# Nanobody variants against a Bacillaceae anti-sigma factor antagonist

The target was an anti-sigma factor antagonist from Bacillaceae.

Target sequence: MIQLSYSISGEHIVIQLSGDLDIESTELIEQELIPMLEKYQSIRLDFEKVLFVDSSGIGILMFLVQTLQEQNKEITICNVTAEVMEVLKLLQIPEILGESIFA

Starting nanobody, numbered sequentially rather than by an antibody scheme: QLQLVESGGGLVQAGGSLRLSCTASGSTIFMGWFRQGPGKEREFVAVILVIGGRTYYVDSVKGRFTISRDNAKNTLYLQMNSLKSEDTAVYYCAALDANSIGGLYWGKGTRVTVSS

The two are predicted to dock like this:
Amino acid sequence: MIQLSYSISGEHIVIQLSGDLDIESTELIEQELIPMLEKYQSIRLDFEKVLFVDSSGIGILMFLVQTLQEQNKEITICNVTAEVMEVLKLLQIPEILGESIFA
Amino acid sequence: QLQLVESGGGLVQAGGSLRLSCTASGSTIFMGWFRQGPGKEREFVAVILVIGGRTYYVDSVKGRFTISRDNAKNTLYLQMNSLKSEDTAVYYCAALDANSIGGLYWGKGTRVTVSS
Repeated sequence: MIQLSYSISGEHIVIQLSGDLDIESTELIEQELIPMLEKYQSIRLDFEKVLFVDSSGIGILMFLVQTLQEQNKEITICNVTAEVMEVLKLLQIPEILGESIFA
Repeated sequence: QLQLVESGGGLVQAGGSLRLSCTASGSTIFMGWFRQGPGKEREFVAVILVIGGRTYYVDSVKGRFTISRDNAKNTLYLQMNSLKSEDTAVYYCAALDANSIGGLYWGKGTRVTVSS
């Protein structure tokens, strides 16, 4: 189960994700996080405490990023651990989403 | 487990068109196309998410290539228009299996040759 905490500065928000990004994260991201982010123009996802991702977690991450980009928002992902980044690279995620998203 | 079968490659003149197809044997999170040109590393071309149908393209193909998917047939398409010699490559279908994370599943590839 992933948990979220927030740090807000104007129209900018930093979301710290903590735990596993997997199928159990889907409801939280789709039903709570995405609607809440509608009012912010700049979003930073802090992955420092994300320890594990699976196929469903990758899918929901891609959906989150694409949704925000389609709304013309600025989104970046920071502090991805080496282990999680290796999984993302194995799945070509930085090439698909754009390497500039990863700070 | 997950199997991907491509078709549609061939020889075409610059400015021409080709349509690639890829059929998947199981459920996927996303499907896409990558390509590997002579002496180059494999590079991303286009992907489509199964849920929501959203698409991404590498900049060099935007406006010329269109990715789409027929959900009923579990089949991915890449319509390639206004082809250029630099599009010459082996095109690979790739997919993320909905049920496991051992890496992307890859087809065997289909060759596209664009002659000047």

All structures and binding outcomes were predicted from models of the complex, not measured.

1. The first candidate carried the binder swaps L49M and G103R, and came out far behind the starting nanobody in the prediction. L49 had rested against target M62 and F63, while G103 had only grazed target L90 and L91. The candidate could not be placed reliably on the target, so its new contacts were unknown. Either the longer methionine or a charged arginine beside two leucines could have been responsible.

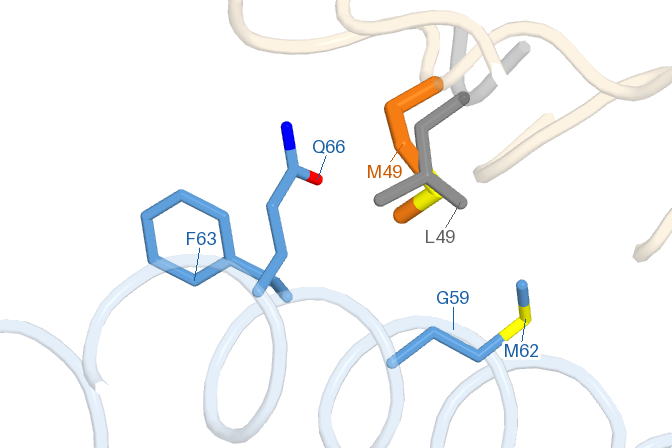
Binder swap L49M, with the old side chain in gray, the new one in orange and target G59, M62, F63 and Q66 in blue. The close-ups each come from a single predicted structure, whose polar contacts are dashed; the text goes by what most predictions agree on, which may be fewer bonds.

2. With I29T and F30M, the modelled interface deteriorated sharply, and the start remained the parent sequence. I29 had leaned on target S55, and F30 had sat against the hydrophobic target residues M62, I93 and I96. No dependable complex emerged. Losing a rigid ring from that patch was a plausible cause, but the more polar residue at 29 could also have contributed.

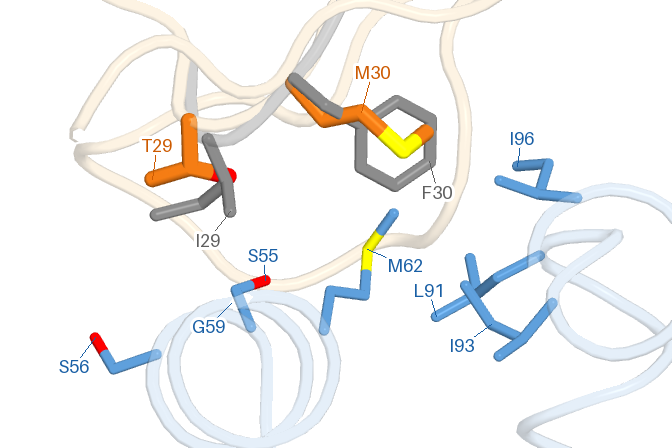
Binder swaps I29T and F30M, overlaid on the parent's pose, near target S55, M62, I93 and I96.

3. L49W alone was far inferior by the score. The leucine's contacts with target M62 and F63 gave way to an uncertain binding position. Tryptophan is also hydrophobic, so the likely problem was the size and shape of its double ring against this target helix.

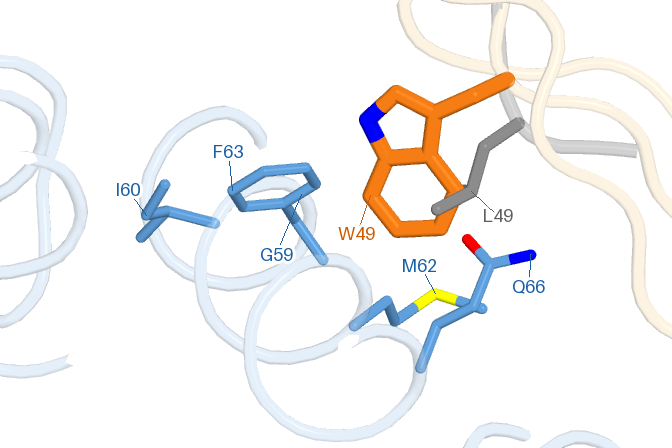
Binder swap L49W beside target G59, M62, F63 and Q66.

4. Y56Q came out far ahead in the prediction, and this candidate became the parent sequence. The tyrosine had lain against target Q66, I96 and L97 and hydrogen-bonded to target Q69. The glutamine only brushed those same residues. A slimmer, flexible polar side chain may have suited this partly polar surface, but the contacts themselves did not explain the gain.

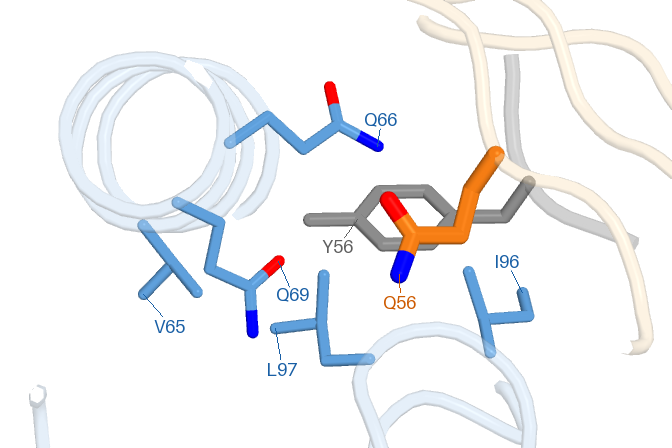
Binder swap Y56Q beside target Q66, Q69, I96 and L97.

5. L104I left the candidate far behind the new parent sequence in the prediction. L104 had fitted against target L91 and Q92, whereas the isoleucine version had no reliable placement. The two side chains match in size and are both nonpolar, which suggested that moving the branch closer to the backbone spoiled the fit.

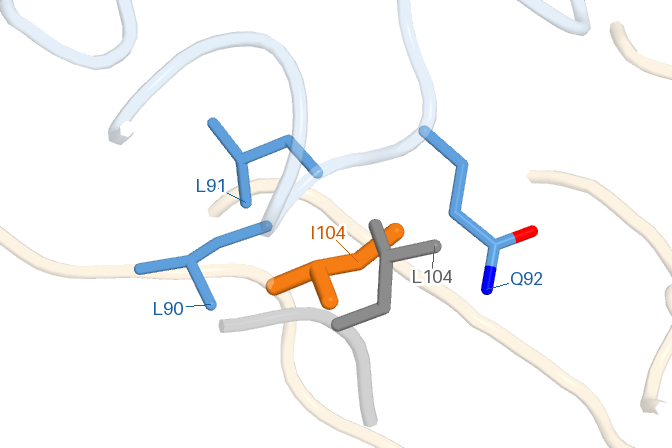
Binder swap L104I beside target L90, L91 and Q92.

6. The T55S candidate was far inferior by the score. T55 had made only glancing contact with target Q66, yet with serine the complex could not be modelled with confidence. So light a contact did not account for the result. The lost methyl group may instead have helped support the nanobody's own structure.

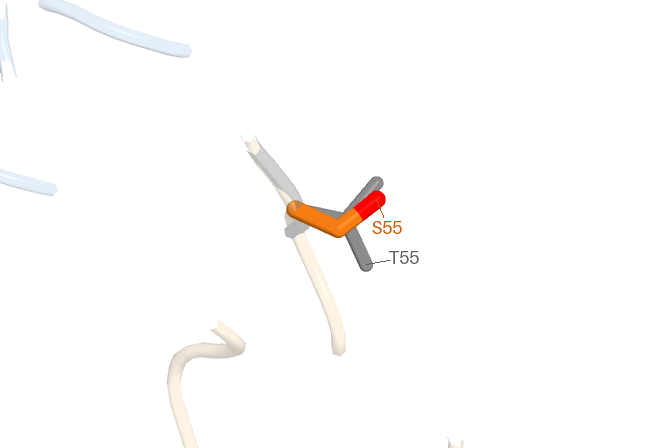
Binder swap T55S, overlaid on the parent's pose, with no target residue near enough to be drawn.

7. When L49G was paired with D97I, the modelled interface deteriorated severely. In the parent sequence, L49 met target M62 and F63, and D97 formed a backbone hydrogen bond with target S55. The candidate's position was unresolved. Glycine removed a hydrophobic side chain, and isoleucine may have reshaped the loop carrying the hydrogen bond, but the two effects could not be separated.

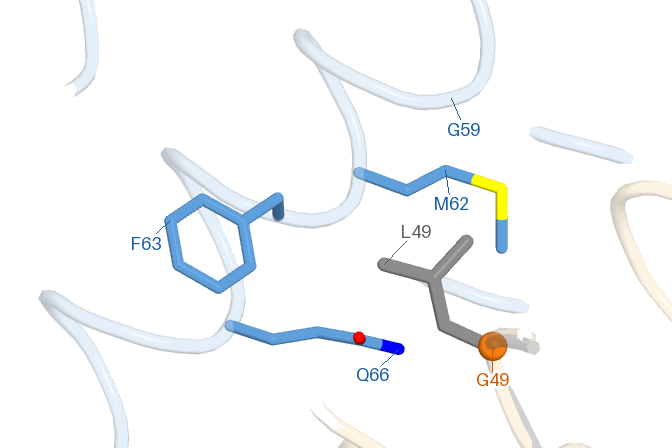
Binder swap L49G, overlaid on the parent's pose, near target G59, M62, F63 and Q66.

8. F30W with L104F came out far behind in the prediction. Both swaps enlarged residues already in contact, F30 with target M62, I93 and I96, and L104 with target L91 and Q92. No trustworthy arrangement was found afterwards. Crowding at either site was a reasonable explanation.

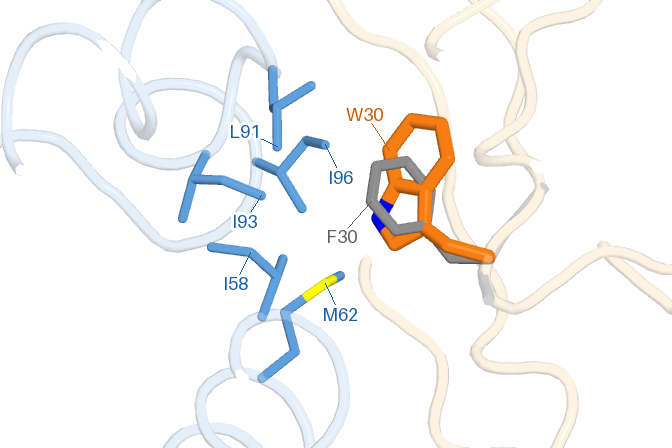
Binder swap F30W, overlaid on the parent's pose, near target I58, M62, I93 and I96.

9. A candidate combining L49G and T55P was far inferior by the score. L49's contacts with target M62 and F63, and T55's faint one with target Q66, had no readable counterparts because the new complex was uncertain. Glycine may have left a gap over the target helix, while proline, which restricts the backbone and lacks an amide hydrogen, may have distorted the binder.

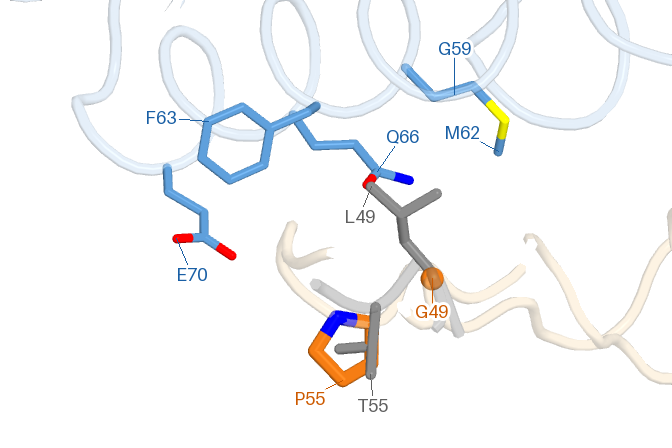
Binder swaps L49G and T55P, overlaid on the parent's pose, near target M62, F63, Q66 and E70.

10. With I29V and G102V, the modelled interface improved, and both swaps entered the parent sequence. V29 rested on target S55 as the isoleucine had, and V102, like the glycine, only skimmed target L90. The unchanged contacts offered no explanation. Valine at 102 might have stiffened its loop, but neither swap could be credited alone.

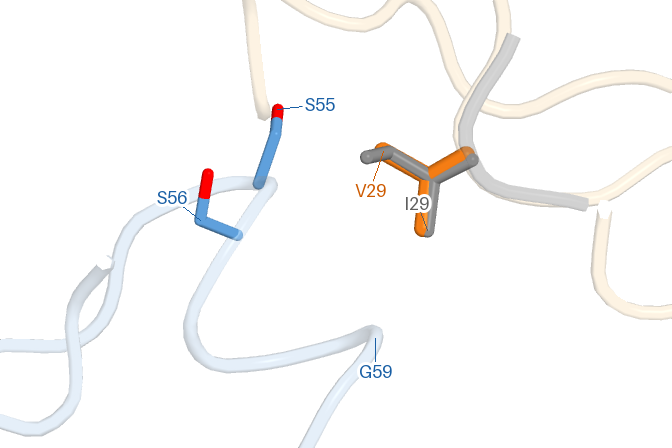
Binder swap I29V beside target S55, S56 and G59.

11. L49V and R54G together came out ahead in the prediction and were carried forward. L49 had contacted target M62 and F63, whereas V49 contacted M62 and Q66. R54 had stretched across target F63, Q66 and T67, with a hydrogen bond to T67 and a salt bridge to target E70. G54 replaced all this with a backbone hydrogen bond to Q66, and binder I51 newly settled against target G59 and F63. The smaller residues may jointly have let the loop lie closer to the helix, outweighing the lost salt bridge.

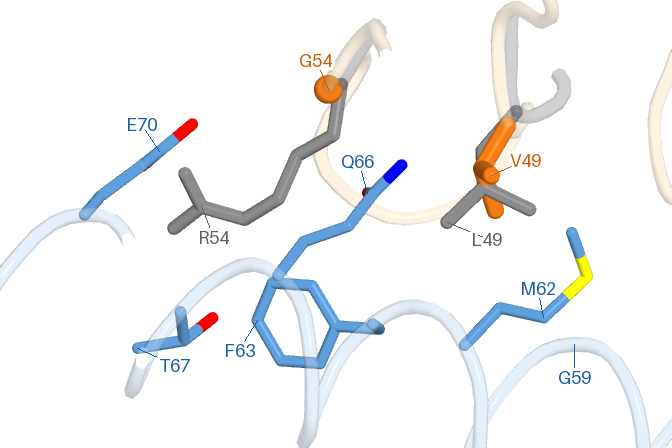
Binder swaps L49V and R54G beside target G59, M62, F63, Q66, T67 and E70.

12. G54V plus L104I was far inferior to the updated parent sequence by the score. V54 pressed against target F63 and Q66 in place of glycine's backbone hydrogen bond, while I104 kept leucine's contacts with target L91 and Q92. Binder V49 lost target Q66, and binder I51 lost target G59, suggesting a displaced loop. L104I had already fared badly alone, however, so the share due to G54V was unclear.

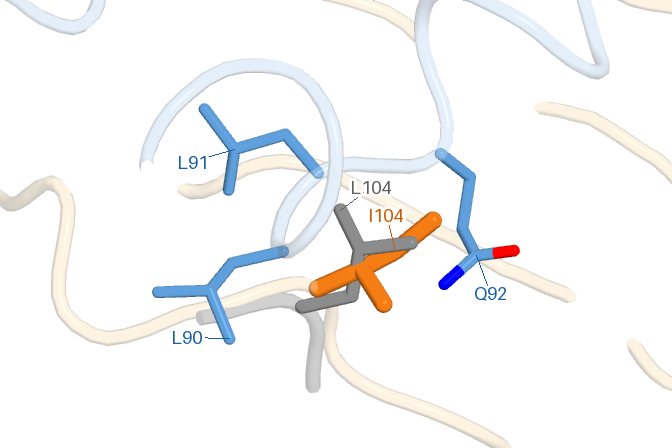
Binder swap L104I with target L90, L91 and Q92.

13. The modelled interface deteriorated greatly with T55P and V102L. The original residues had been at the edge of contact, T55 with target Q66 and V102 with target L90, and the candidate had no convincing placement. The result fitted a structural role for T55, as suggested by the serine swap, although the larger residue at 102 could not be excluded as a cause.

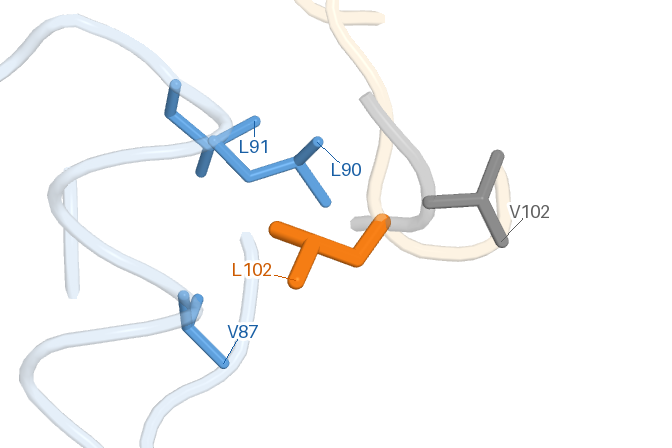
Binder swap V102L, overlaid on the parent's pose, near target V87, L90 and L91.

14. F30W, this time alone, came out behind in the prediction. Tryptophan kept phenylalanine's contacts with target M62 and I96 but lost I93. Elsewhere, binder Q56 switched the hydrogen bond it by then made with target Q66 to Q69, binder I101 exchanged target L91 for F52, and binder I51 lost target G59. The larger ring seemed to fit only by shifting the surrounding interface.

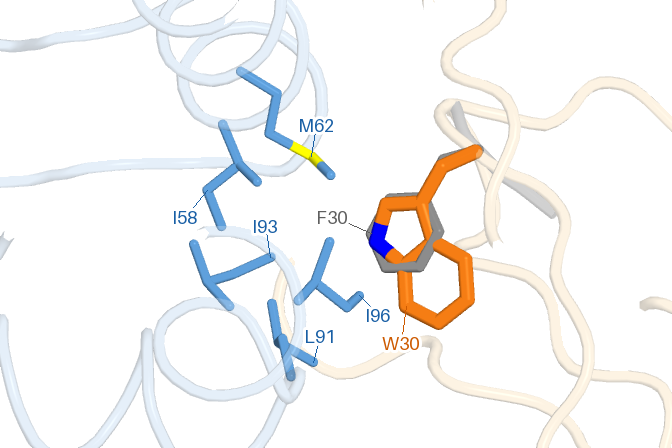
Binder swap F30W beside target I58, M62, L91, I93 and I96.

15. By the score, F30Q was far inferior to the parent sequence. Where phenylalanine had covered target M62, I93 and I96, glutamine yielded no well-defined complex. Its amide would probably have found few hydrogen-bonding partners among these nonpolar side chains, making it costly to bury.

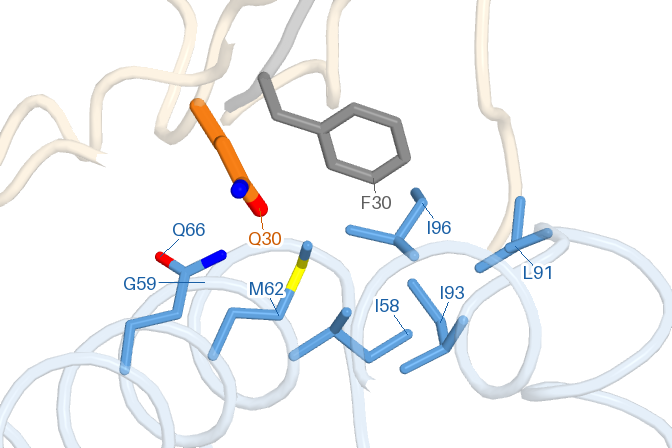
Binder swap F30Q beside target I58, M62, Q66, I93 and I96.

16. L96F with L104I finished far behind in the prediction. Binder L96 had nestled against target S55, I58 and L91, and binder L104 against target L91 and Q92. The new contacts could not be established. Phenylalanine may have been too bulky, but L104I had been enough for a large setback before, so this candidate said little about position 96.

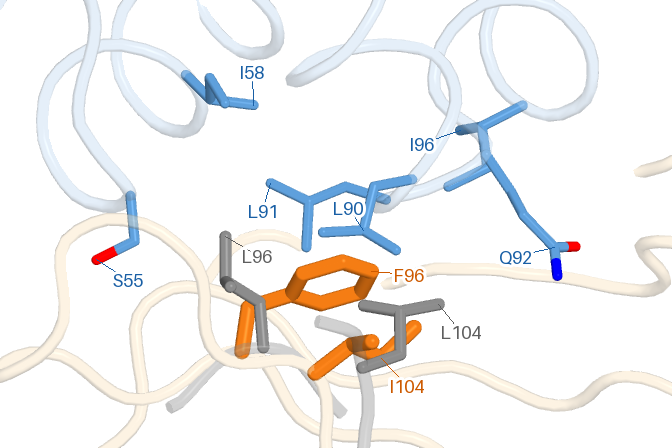
Binder swaps L96F and L104I beside target S55, I58, L91 and Q92.

17. G52I made the modelled interface deteriorate sharply. Glycine had scarcely reached target F63, and isoleucine lay directly against it, while binder V47 gained target M62. However, binder I51 lost both target G59 and F63, and binder V49 lost target Q66. The added side chain apparently made its contact by displacing better-placed neighbours.

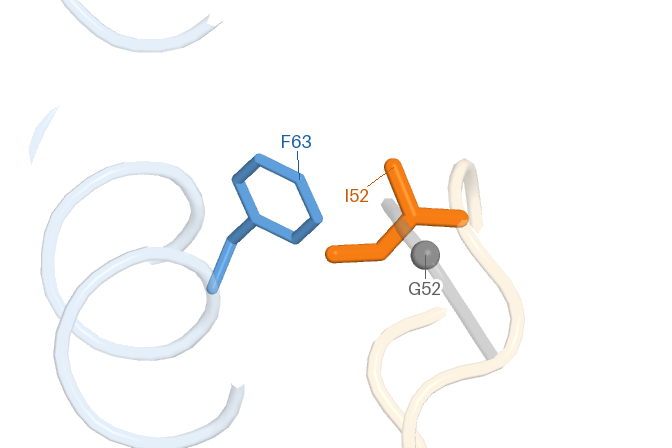
Binder swap G52I beside target F63.

18. G54S was inferior by the score, leaving the parent sequence unchanged. Serine touched and hydrogen-bonded to target Q66, where glycine had made a backbone hydrogen bond. Binder V49 moved from target Q66 to G59, and binder I51 lost G59. The same losses had accompanied valine at 54, suggesting that even a small side chain altered how this loop sat.

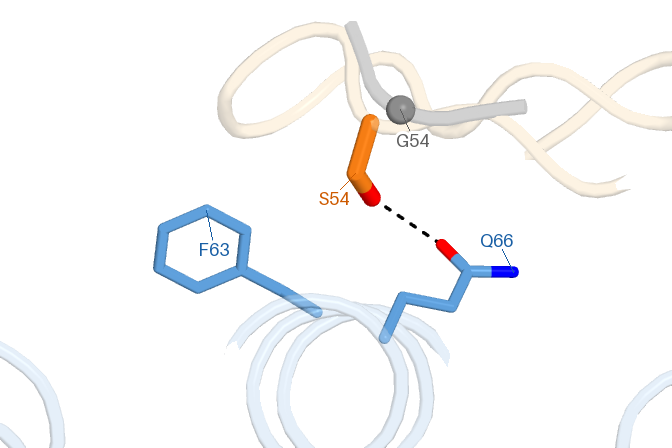
Binder swap G54S beside target F63 and Q66.

The best design overall was candidate 11, which carried I29V, L49V, R54G, Y56Q and G102V. It came out far ahead of the start in the prediction, and its interface was modelled with confidence.

Final sequence: QLQLVESGGGLVQAGGSLRLSCTASGSTVFMGWFRQGPGKEREFVAVIVVIGGGTQYVDSVKGRFTISRDNAKNTLYLQMNSLKSEDTAVYYCAALDANSIVGLYWGKGTRVTVSS

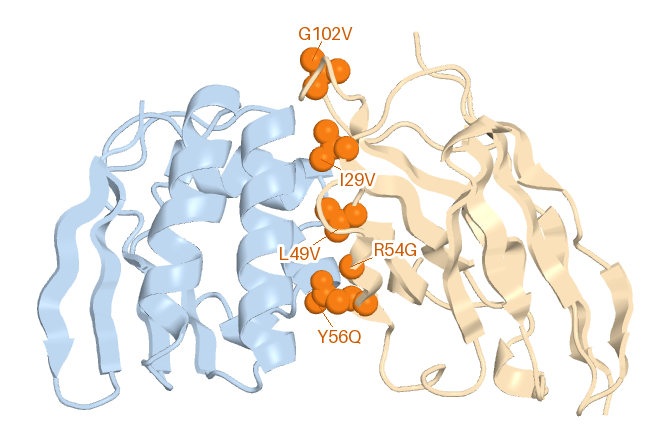
The whole final complex, with the target in pale blue, the binder in pale orange and the side chains that differ from the start as orange spheres.

Against this target, the predictions favored closely fitted hydrophobic side chains at the centre of the interface. Binder F30 covered target M62, I93 and I96, and phenylalanine did better there than either tryptophan or glutamine. Binder L104 met target L91 and Q92, with leucine preferred to isoleucine. Binder F34, F44 and V47 also surrounded target I96, binder L96 and I101 met target L91, and binder D97 and S100 made backbone hydrogen bonds with target S55, though none of these was varied alone.

Along the target helix bearing G59, F63 and Q66, the predictions favored a compact binder loop: valine at 49 together with glycine at 54, and glycine at 52, with I51 lying against the helix. They also preferred glutamine to tyrosine at 56, where it ended up hydrogen-bonded to target Q66, along with threonine at 55 and the pair of valines at 29 and 102. The binder swaps to avoid were tryptophan at 49, added side chains at 52 or 54, a larger or polar residue at 30, and the seemingly mild T55S and L104I.